# Tuning a minibinder against a putative restriction endonuclease domain

The target is a bacterial putative restriction endonuclease domain-containing protein.

Target sequence: MHWARQSKSVDDYLEGELSSDVRHEYVDGEVYAMVGASDRHGLIAGNLHSALNLRLPDRCQVFMADMKVRIQAAERDIFYYPDVLVSCDPGDRERYYRERPCLVVEVLSPHTERLDRFEKSLFYRQLDALEEYVLVAQDYRQVEVFRRADQWQAIKYTEGTVPLRSVDLTVTLDEVYRRTGR

Starting binder sequence: MDEEEEEESHRRIIDIIFDIIEELLRKLEELEDSDDDDDDDERRAVFNEIAAALEHLIDRDRYFRQ

Structure prediction before any mutation:
Amino acid sequence: MHWARQSKSVDDYLEGELSSDVRHEYVDGEVYAMVGASDRHGLIAGNLHSALNLRLPDRCQVFMADMKVRIQAAERDIFYYPDVLVSCDPGDRERYYRERPCLVVEVLSPHTERLDRFEKSLFYRQLDALEEYVLVAQDYRQVEVFRRADQWQAIKYTEGTVPLRSVDLTVTLDEVYRRTGR
Amino acid sequence: MDEEEEEESHRRIIDIIFDIIEELLRKLEELEDSDDDDDDDERRAVFNEIAAALEHLIDRDRYFRQ
Repeated sequence: MHWARQSKSVDDYLEGELSSDVRHEYVDGEVYAMVGASDRHGLIAGNLHSALNLRLPDRCQVFMADMKVRIQAAERDIFYYPDVLVSCDPGDRERYYRERPCLVVEVLSPHTERLDRFEKSLFYRQLDALEEYVLVAQDYRQVEVFRRADQWQAIKYTEGTVPLRSVDLTVTLDEVYRRTGR
Repeated sequence: MDEEEEEESHRRIIDIIFDIIEELLRKLEELEDSDDDDDDDERRAVFNEIAAALEHLIDRDRYFRQ
């Protein structure tokens, strides 16, 4: 059975994102509009971006929310907008997306938590450069780190410090949750 | 998103996961043809990736059918 809607090419998706009022994720020809985030979501993402941006070496770039990651899995293209991403590869310099982040962070919300834990986790792992995938809870103090070196098994941090080995830095939960009331 | 869009999205994700599994199986076959005993860790890692992809496939199906 043929799908009634025409599949969108990567080039058409990227062009559309330049002029769109809202951002869209892209999965193998289909686009999905993103919804707005809570104030706490923005604070957590901003806290992490600020902490990383201050301390990363010059070869590393950190982006918050507006930079796409392009994932090629089984010859299919997927584009997500992670809440925070870091790429330290000097050859990873496309103007509107990154392909080789070493660190990706998603701040969980009720509408996205299952997606972030299941298919996004699987698809982000297809990035050869990815060393750490991090999930940050909004409503309580919890940071989960999935590491390639640990066979992608989660380590949960609920107090103190969180080592980010992909970038050779440590952040504190106090930094992550600053000004959120958590 | 209406029900038709959810069904098509679900089907697309399933197709991608199956394609990932197929690539991993091909990689496992290449490693099984190797005479190098040092490939045991890589074979284990690929096997674990296949298992993870299958688990995601099962979890996706349970979620969609709720």

Every structure and change in binding described here is computed, not measured.

## 1. Position 52

The binder's A52, in its second helix, only grazes the target's R125. Does swapping A to F at position 52 give stronger predicted binding than the reference, meaning the best design so far?

Yes, stronger binding is predicted, and this variant becomes the reference. F52 lies against the target's F118, S121, L122 and R125. Although a few contacts elsewhere disappear, the ring probably covers a largely nonpolar helix face that alanine cannot reach.

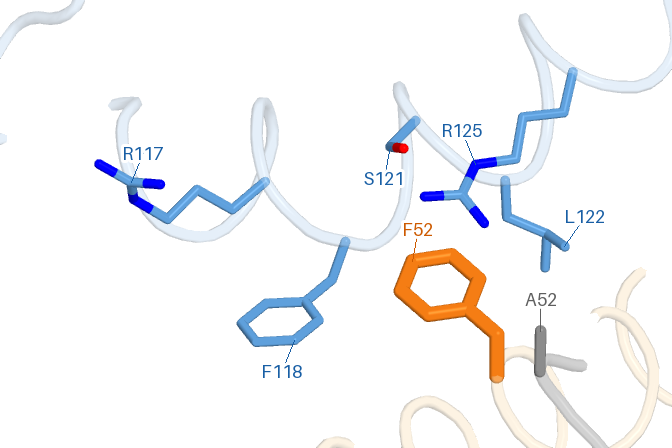
A to F at binder position 52 beside target R117, F118, S121, L122 and R125, with the old side chain gray, the new one orange and target residues blue. Each close-up shows one of several predicted models, with close polar atoms joined by dashes; the text counts only contacts that most of the models share.

## 2. Positions 23 and 63

The binder's E23, in its first helix, rests on the target's A74, while its Y63, in the second, rests on R114. If we swap E to K at position 23 and Y to D at position 63, does the predicted hold change?

Yes, the modelled binder holds on better, and both swaps are kept. K23 has no lasting contact, while D63 forms a salt bridge with the target's R114. That pairing is a plausible cause, but neither swap is tested alone.

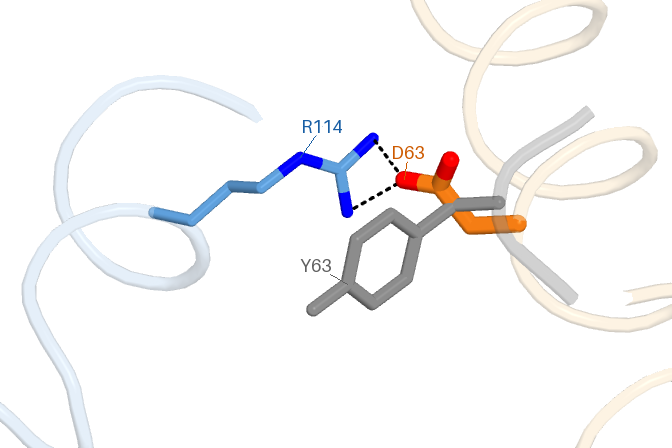
Y to D at binder position 63, with target R114.

## 3. Positions 8, 19 and 63

The binder's E8 touches the target's R5 and lies near its like-charged E30. Binder D19 and D63 form salt bridges with target R76 and R114. Does predicted binding rise with E to D at position 8, D to L at position 19 and D to A at position 63?

It doesn't; it falls, so the reference stands. L19 settles on the target's A74, while D8 and A63 scarcely reach R5 and R114. Losing both salt bridges probably hurts, though the swaps cannot be judged separately.

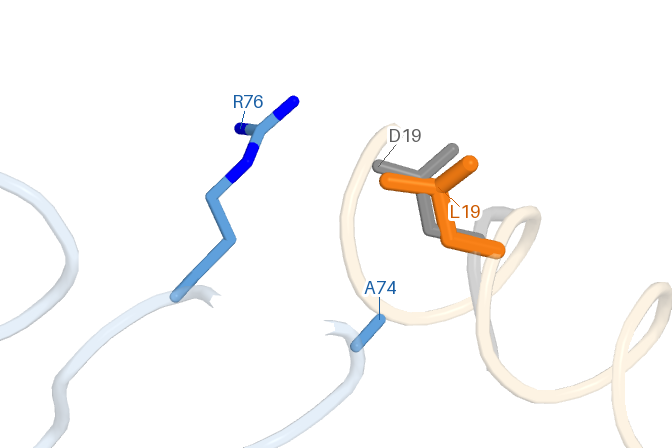
D to L at binder position 19, with target A74 and R76.

## 4. Positions 19 and 52

The binder's D19 pairs with the target's R76, and its F52 covers F118, L122 and R125. Following D to Y at position 19 and F to T at position 52, how does the binder compare?

It is predicted to bind far worse than the reference, and both swaps are dropped. Y19 trades the salt bridge for contact with the target's A73 and A74, and T52 keeps no stable contact. The first variant suggests that losing the ring matters, but position 19 may share the blame.

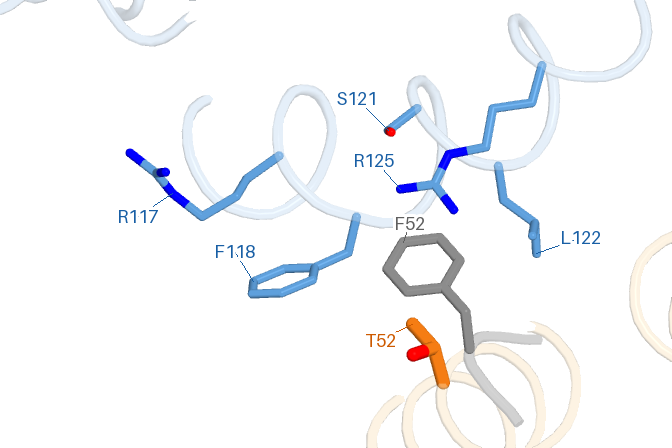
F to T at binder position 52, with target R117, F118, S121, L122 and R125.

## 5. Position 59

The binder's D59, in the second helix, just brushes the target's R114. Is it correct that D to E at position 59 outperforms the reference?

No, predicted performance is on par, and D59 stays. The longer E59 forms a salt bridge with R114, and binder E49 gains one with target R125. These bring no clear benefit, perhaps because exposed charges are already well served by water.

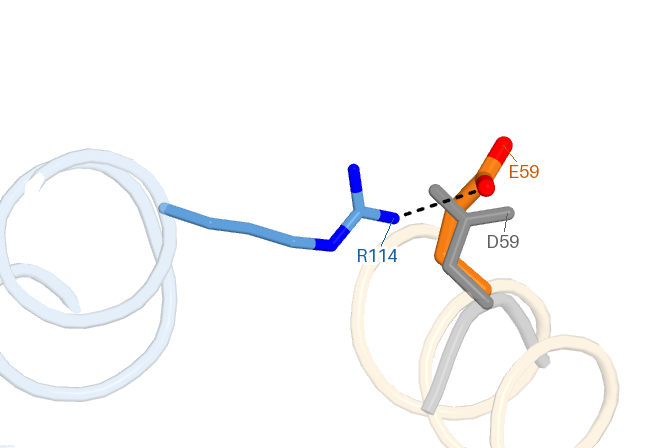
D to E at binder position 59, with target R114.

## 6. Position 56

The binder's H56, one helical turn from F52, touches the target's F118 and hydrogen-bonds to its E119. Does H to T at position 56 bring stronger binding?

Yes, predicted binding strengthens, and T56 joins the reference. It touches the target's F118, E119 and now L122, while binder D59 gains contacts with R114 and F118. A compact, branched side chain may seat the helix better, outweighing the lost hydrogen bond.

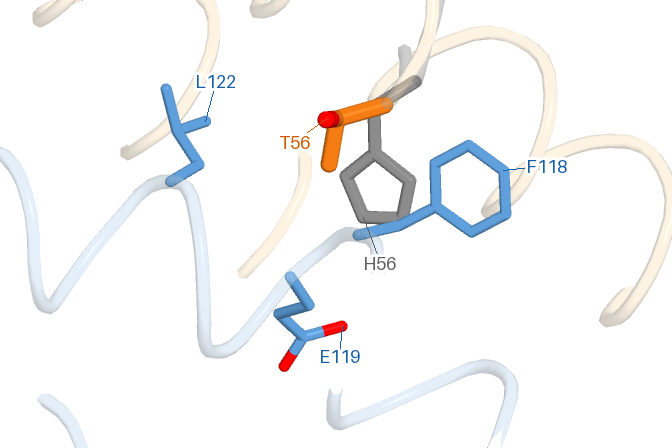
H to T at binder position 56, with target F118, E119 and L122.

## 7. Positions 8, 9 and 49

The binder's E8 lies near the target's like-charged E30, its S9 hydrogen-bonds to E30 and Y32, and its E49 has no consistent partner. If we swap E to R at position 8, S to H at position 9 and E to M at position 49, does the hold change?

Yes, it is predicted to hold on better, and all three swaps carry forward. R8 forms a salt bridge with the target's E30, despite sitting near positive R5. H9 rests on target Y32 and hydrogen-bonds to it, while M49 lies against target R125. Better charge matching and added packing may both help; no single swap can take the credit.

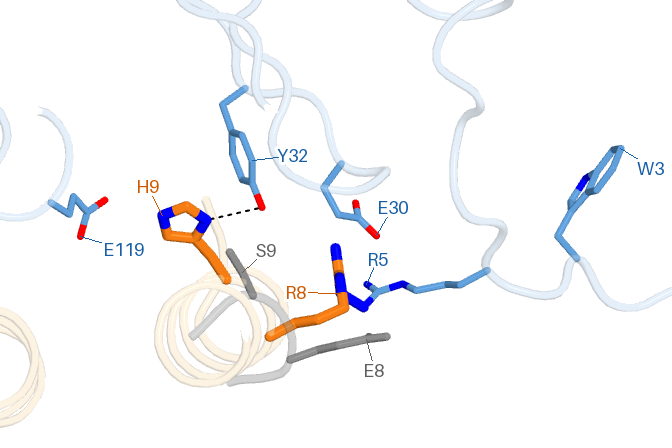
S to H at binder position 9 and E to R at position 8, with target W3, R5, E30, Y32 and E119.

## 8. Position 20

The binder's I20, in the first helix, nestles among the target's A73, L122, F123 and Q126. Does I to A at position 20 raise binding?

It doesn't; it lowers predicted binding, so I20 remains. A20 only skims the target's A74, probably leaving a mostly hydrophobic hollow unfilled.

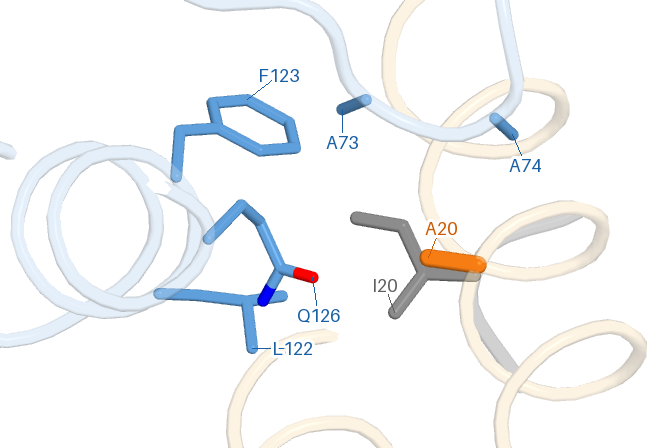
I to A at binder position 20, with target A73, A74, L122, F123 and Q126.

## 9. Position 15

The binder's D15 makes glancing contact with the target's R76. Following D to S at position 15, how does binding compare?

Predicted binding is comparable, and the reference is unchanged. S15 hydrogen-bonds to R76, which may merely offset the loss of a nearby negative charge.

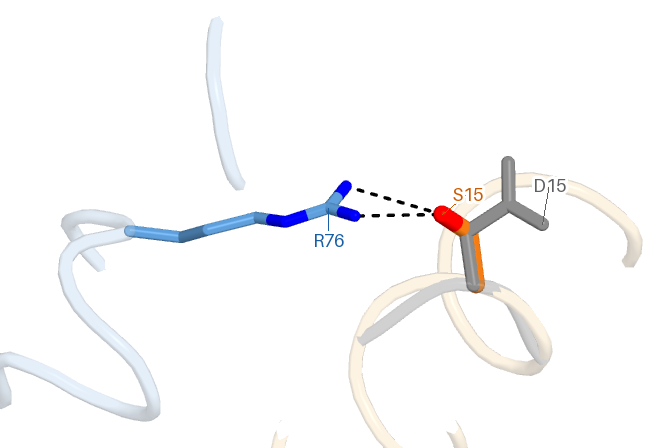
D to S at binder position 15, with target R76.

## 10. Position 23

The binder's K23 hardly meets the target's A74. Is it correct that K to R at position 23 beats the reference?

No, the two are predicted to be on par, so K23 stays. R23 rests on A74 and forms a salt bridge with target E75, contacts that may be too peripheral to matter.

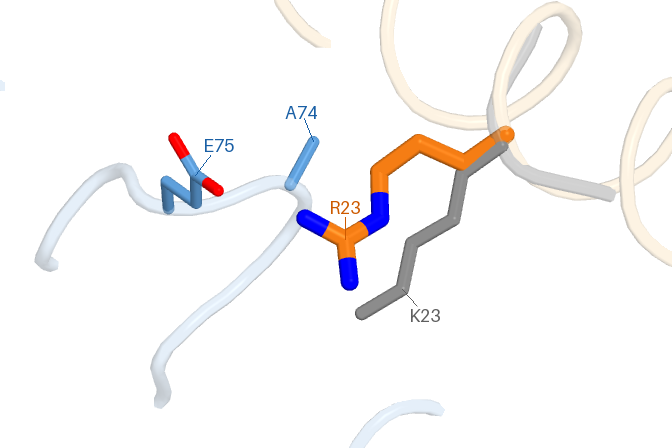
K to R at binder position 23, with target A74 and E75.

## 11. Position 59

In the current reference, binder D59 touches the target's F118 and forms a salt bridge with R114. Does D to E at position 59 strengthen binding in this setting?

No; predicted binding matches the reference, which keeps D59. E59 retains both partners, suggesting that either acid serves.

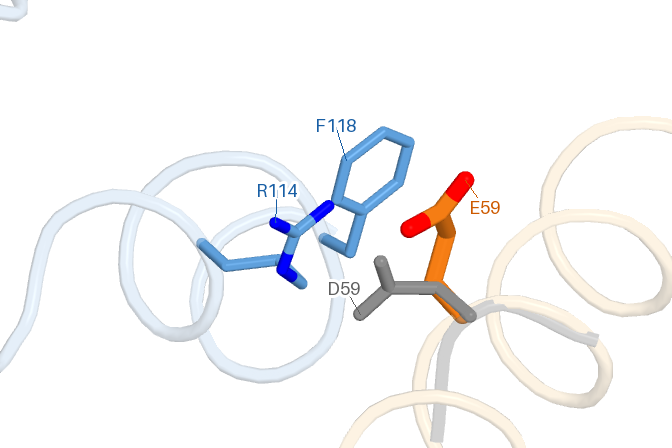
D to E at binder position 59, with target R114 and F118.

## 12. Position 37

The binder's D37, in the second helix, has no steady partner on the target. If we swap D to P at position 37, does the binder hold on differently?

Not really; the prediction is the same as before, and the swap is set aside. P37 also makes no lasting contact. Proline can disrupt helices, but seems tolerated here, away from the interface.

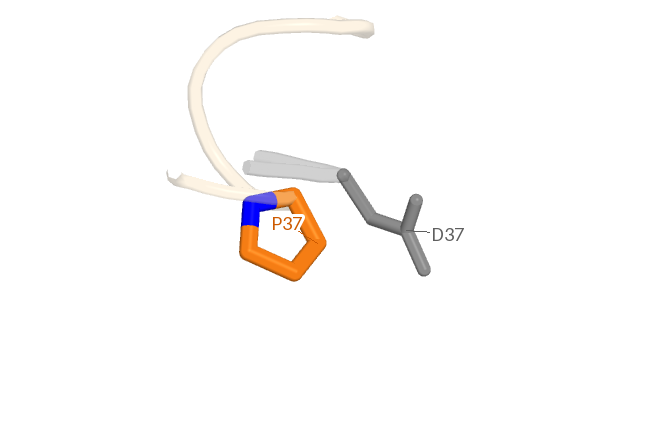
D to P at binder position 37, with no target residue near enough to draw.

## 13. Position 12

The binder's R12 forms salt bridges with the target's D28 and E30 and hydrogen-bonds to the D28 backbone. Does R to K at position 12 raise binding?

It doesn't; predicted binding is flat, and R12 stays. K12 loses the E30 bridge and lies near the target's positive R76, but keeps both bonds to D28, which may be enough.

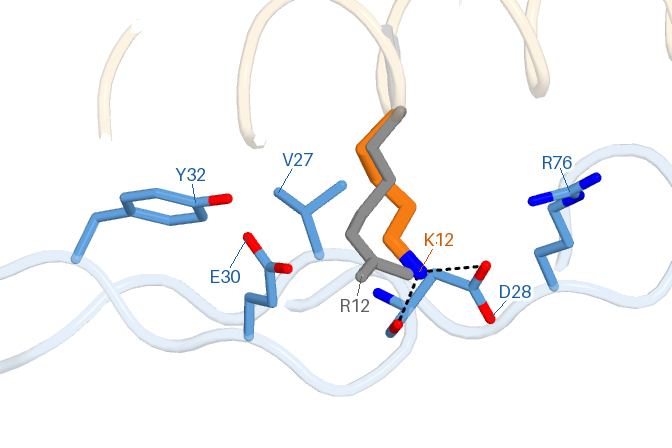
R to K at binder position 12, with target V27, D28, E30, Y32 and R76.

## 14. Positions 48, 59 and 64

The binder's N48 hydrogen-bonds to the target's Q151, its D59 meets R114 and F118, and its F64 has no regular contact. Following N to K at position 48, D to E at position 59 and F to Y at position 64, how does it compare?

It is predicted to bind comparably, and none is kept. K48 touches Q151 without the hydrogen bond, E59 keeps its partners and Y64 stays unengaged. That hydrogen bond appears dispensable.

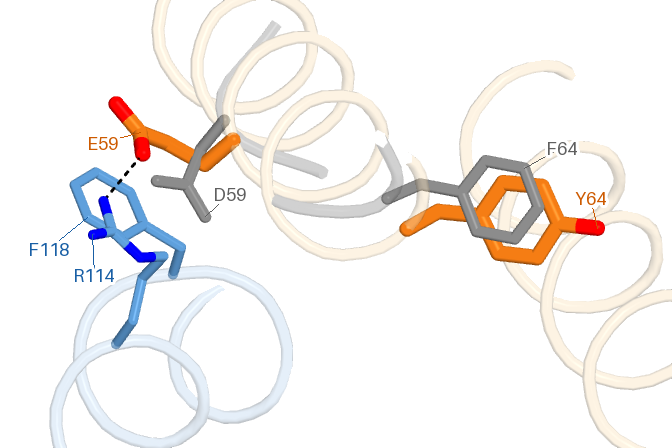
D to E at binder position 59 and F to Y at position 64, with target R114 and F118.

## 15. Position 56

The binder's T56 sits against the target's F118, E119 and L122. Is it correct that T to H at position 56 outperforms the reference?

No, it is predicted to underperform, so T56 stays. H56 misses L122, binder D59 loses its bridge to target R114, and binder I17 and E55 lose touch with target F123 and F118. As in the sixth variant, histidine's bulk seems to unsettle its neighbors.

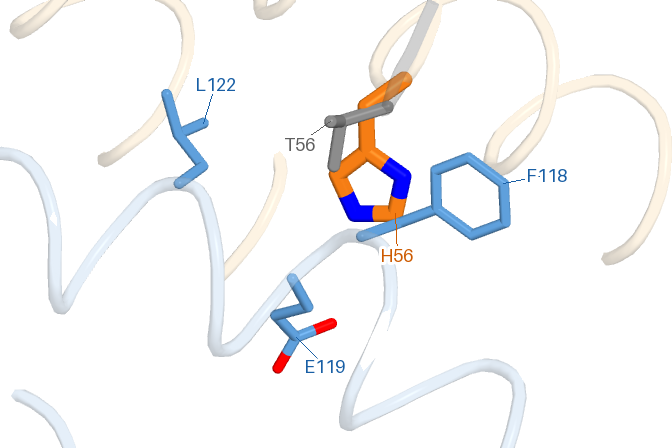
T to H at binder position 56, with target F118, E119 and L122.

## 16. Positions 53 and 59

The binder's A53 touches the target's L122, and its D59 meets R114 and F118. Do A to S at position 53 and D to E at position 59 bring stronger binding?

No; predicted binding matches the reference, and neither is adopted. Both residues keep their partners, and serine is probably small enough to stand in for alanine.

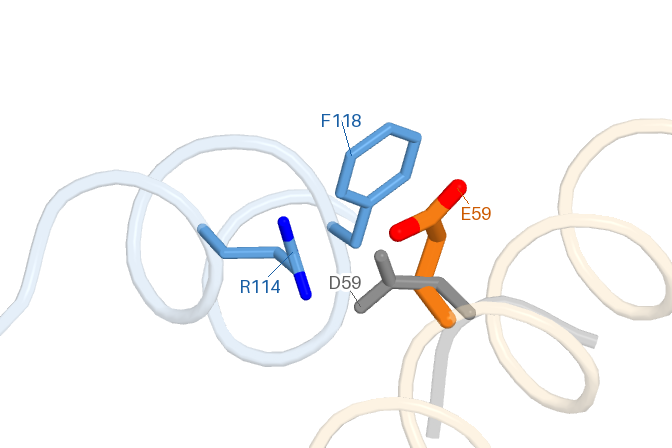
D to E at binder position 59, with target R114 and F118.

## 17. Positions 12, 15 and 23

The binder's R12 pairs with the target's D28 and E30, while its D15 and K23 graze R76 and A74. If we swap R to K at position 12, D to S at position 15 and K to R at position 23, does the hold change?

Not really; the predicted hold is as before, and the reference stands. K12 keeps target D28 but leaves E30, S15 hydrogen-bonds to target R76, and R23 pairs with target E75. These individually neutral swaps remain neutral together.

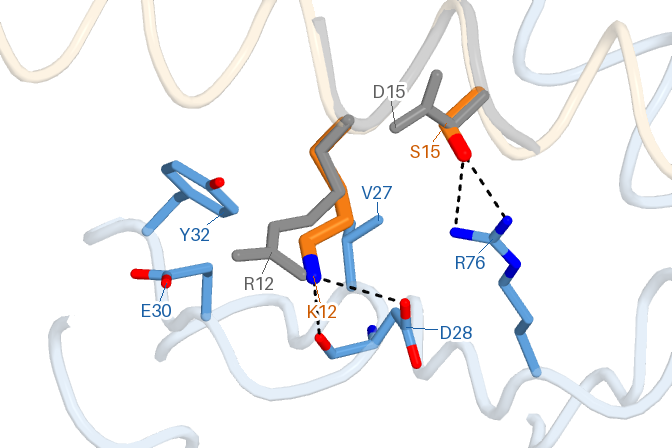
R to K at binder position 12 and D to S at position 15, with target V27, D28, E30, Y32 and R76.

## What this target wants

The seventh variant is the best overall, carrying R8, H9, K23, M49, F52, T56 and D63. It is predicted to bind far better than the starting design, with a confidently modelled interface.

Final binder sequence: MDEEEEERHHRRIIDIIFDIIEKLLRKLEELEDSDDDDDDDERRAVFNMIAFALETLIDRDRDFRQ

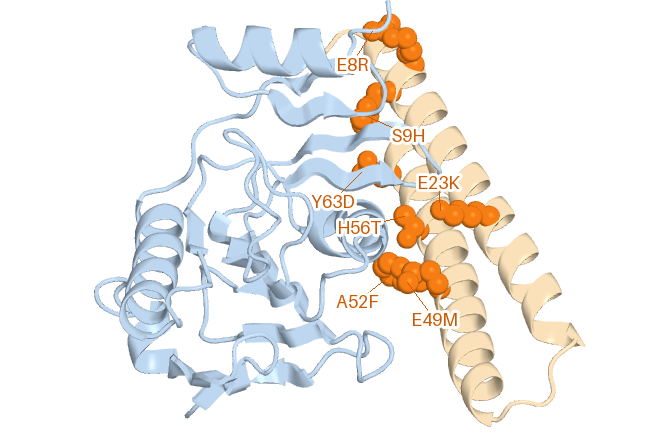
The final complex, with the target pale blue, the binder pale orange and side chains that differ from the start as orange spheres.

The predictions favor close packing on the target's helix face around F118, L122 and F123. The clearest evidence supports an aromatic ring at binder position 52, a bulky hydrophobic residue at 20 and compact threonine at 56. Binder I13, I16 and I17 extend this patch, though they go untested.

Around it, the predictions favor complementary charges: acids at binder positions 19, 59 and 63 facing target R76 and R114, and bases at 8 and 12 facing target E30 and D28. Either acid works at 59, and either base at 12. Support for R8, D19 and D63, as for H9 and M49, comes only from combined swaps.

The predictions argue against shrinking binder positions 20 or 52, placing histidine at 56, or stripping the acids from 19 and 63. Extra polar contacts at the rim, as at 15 and 23, bring no clear predicted gain.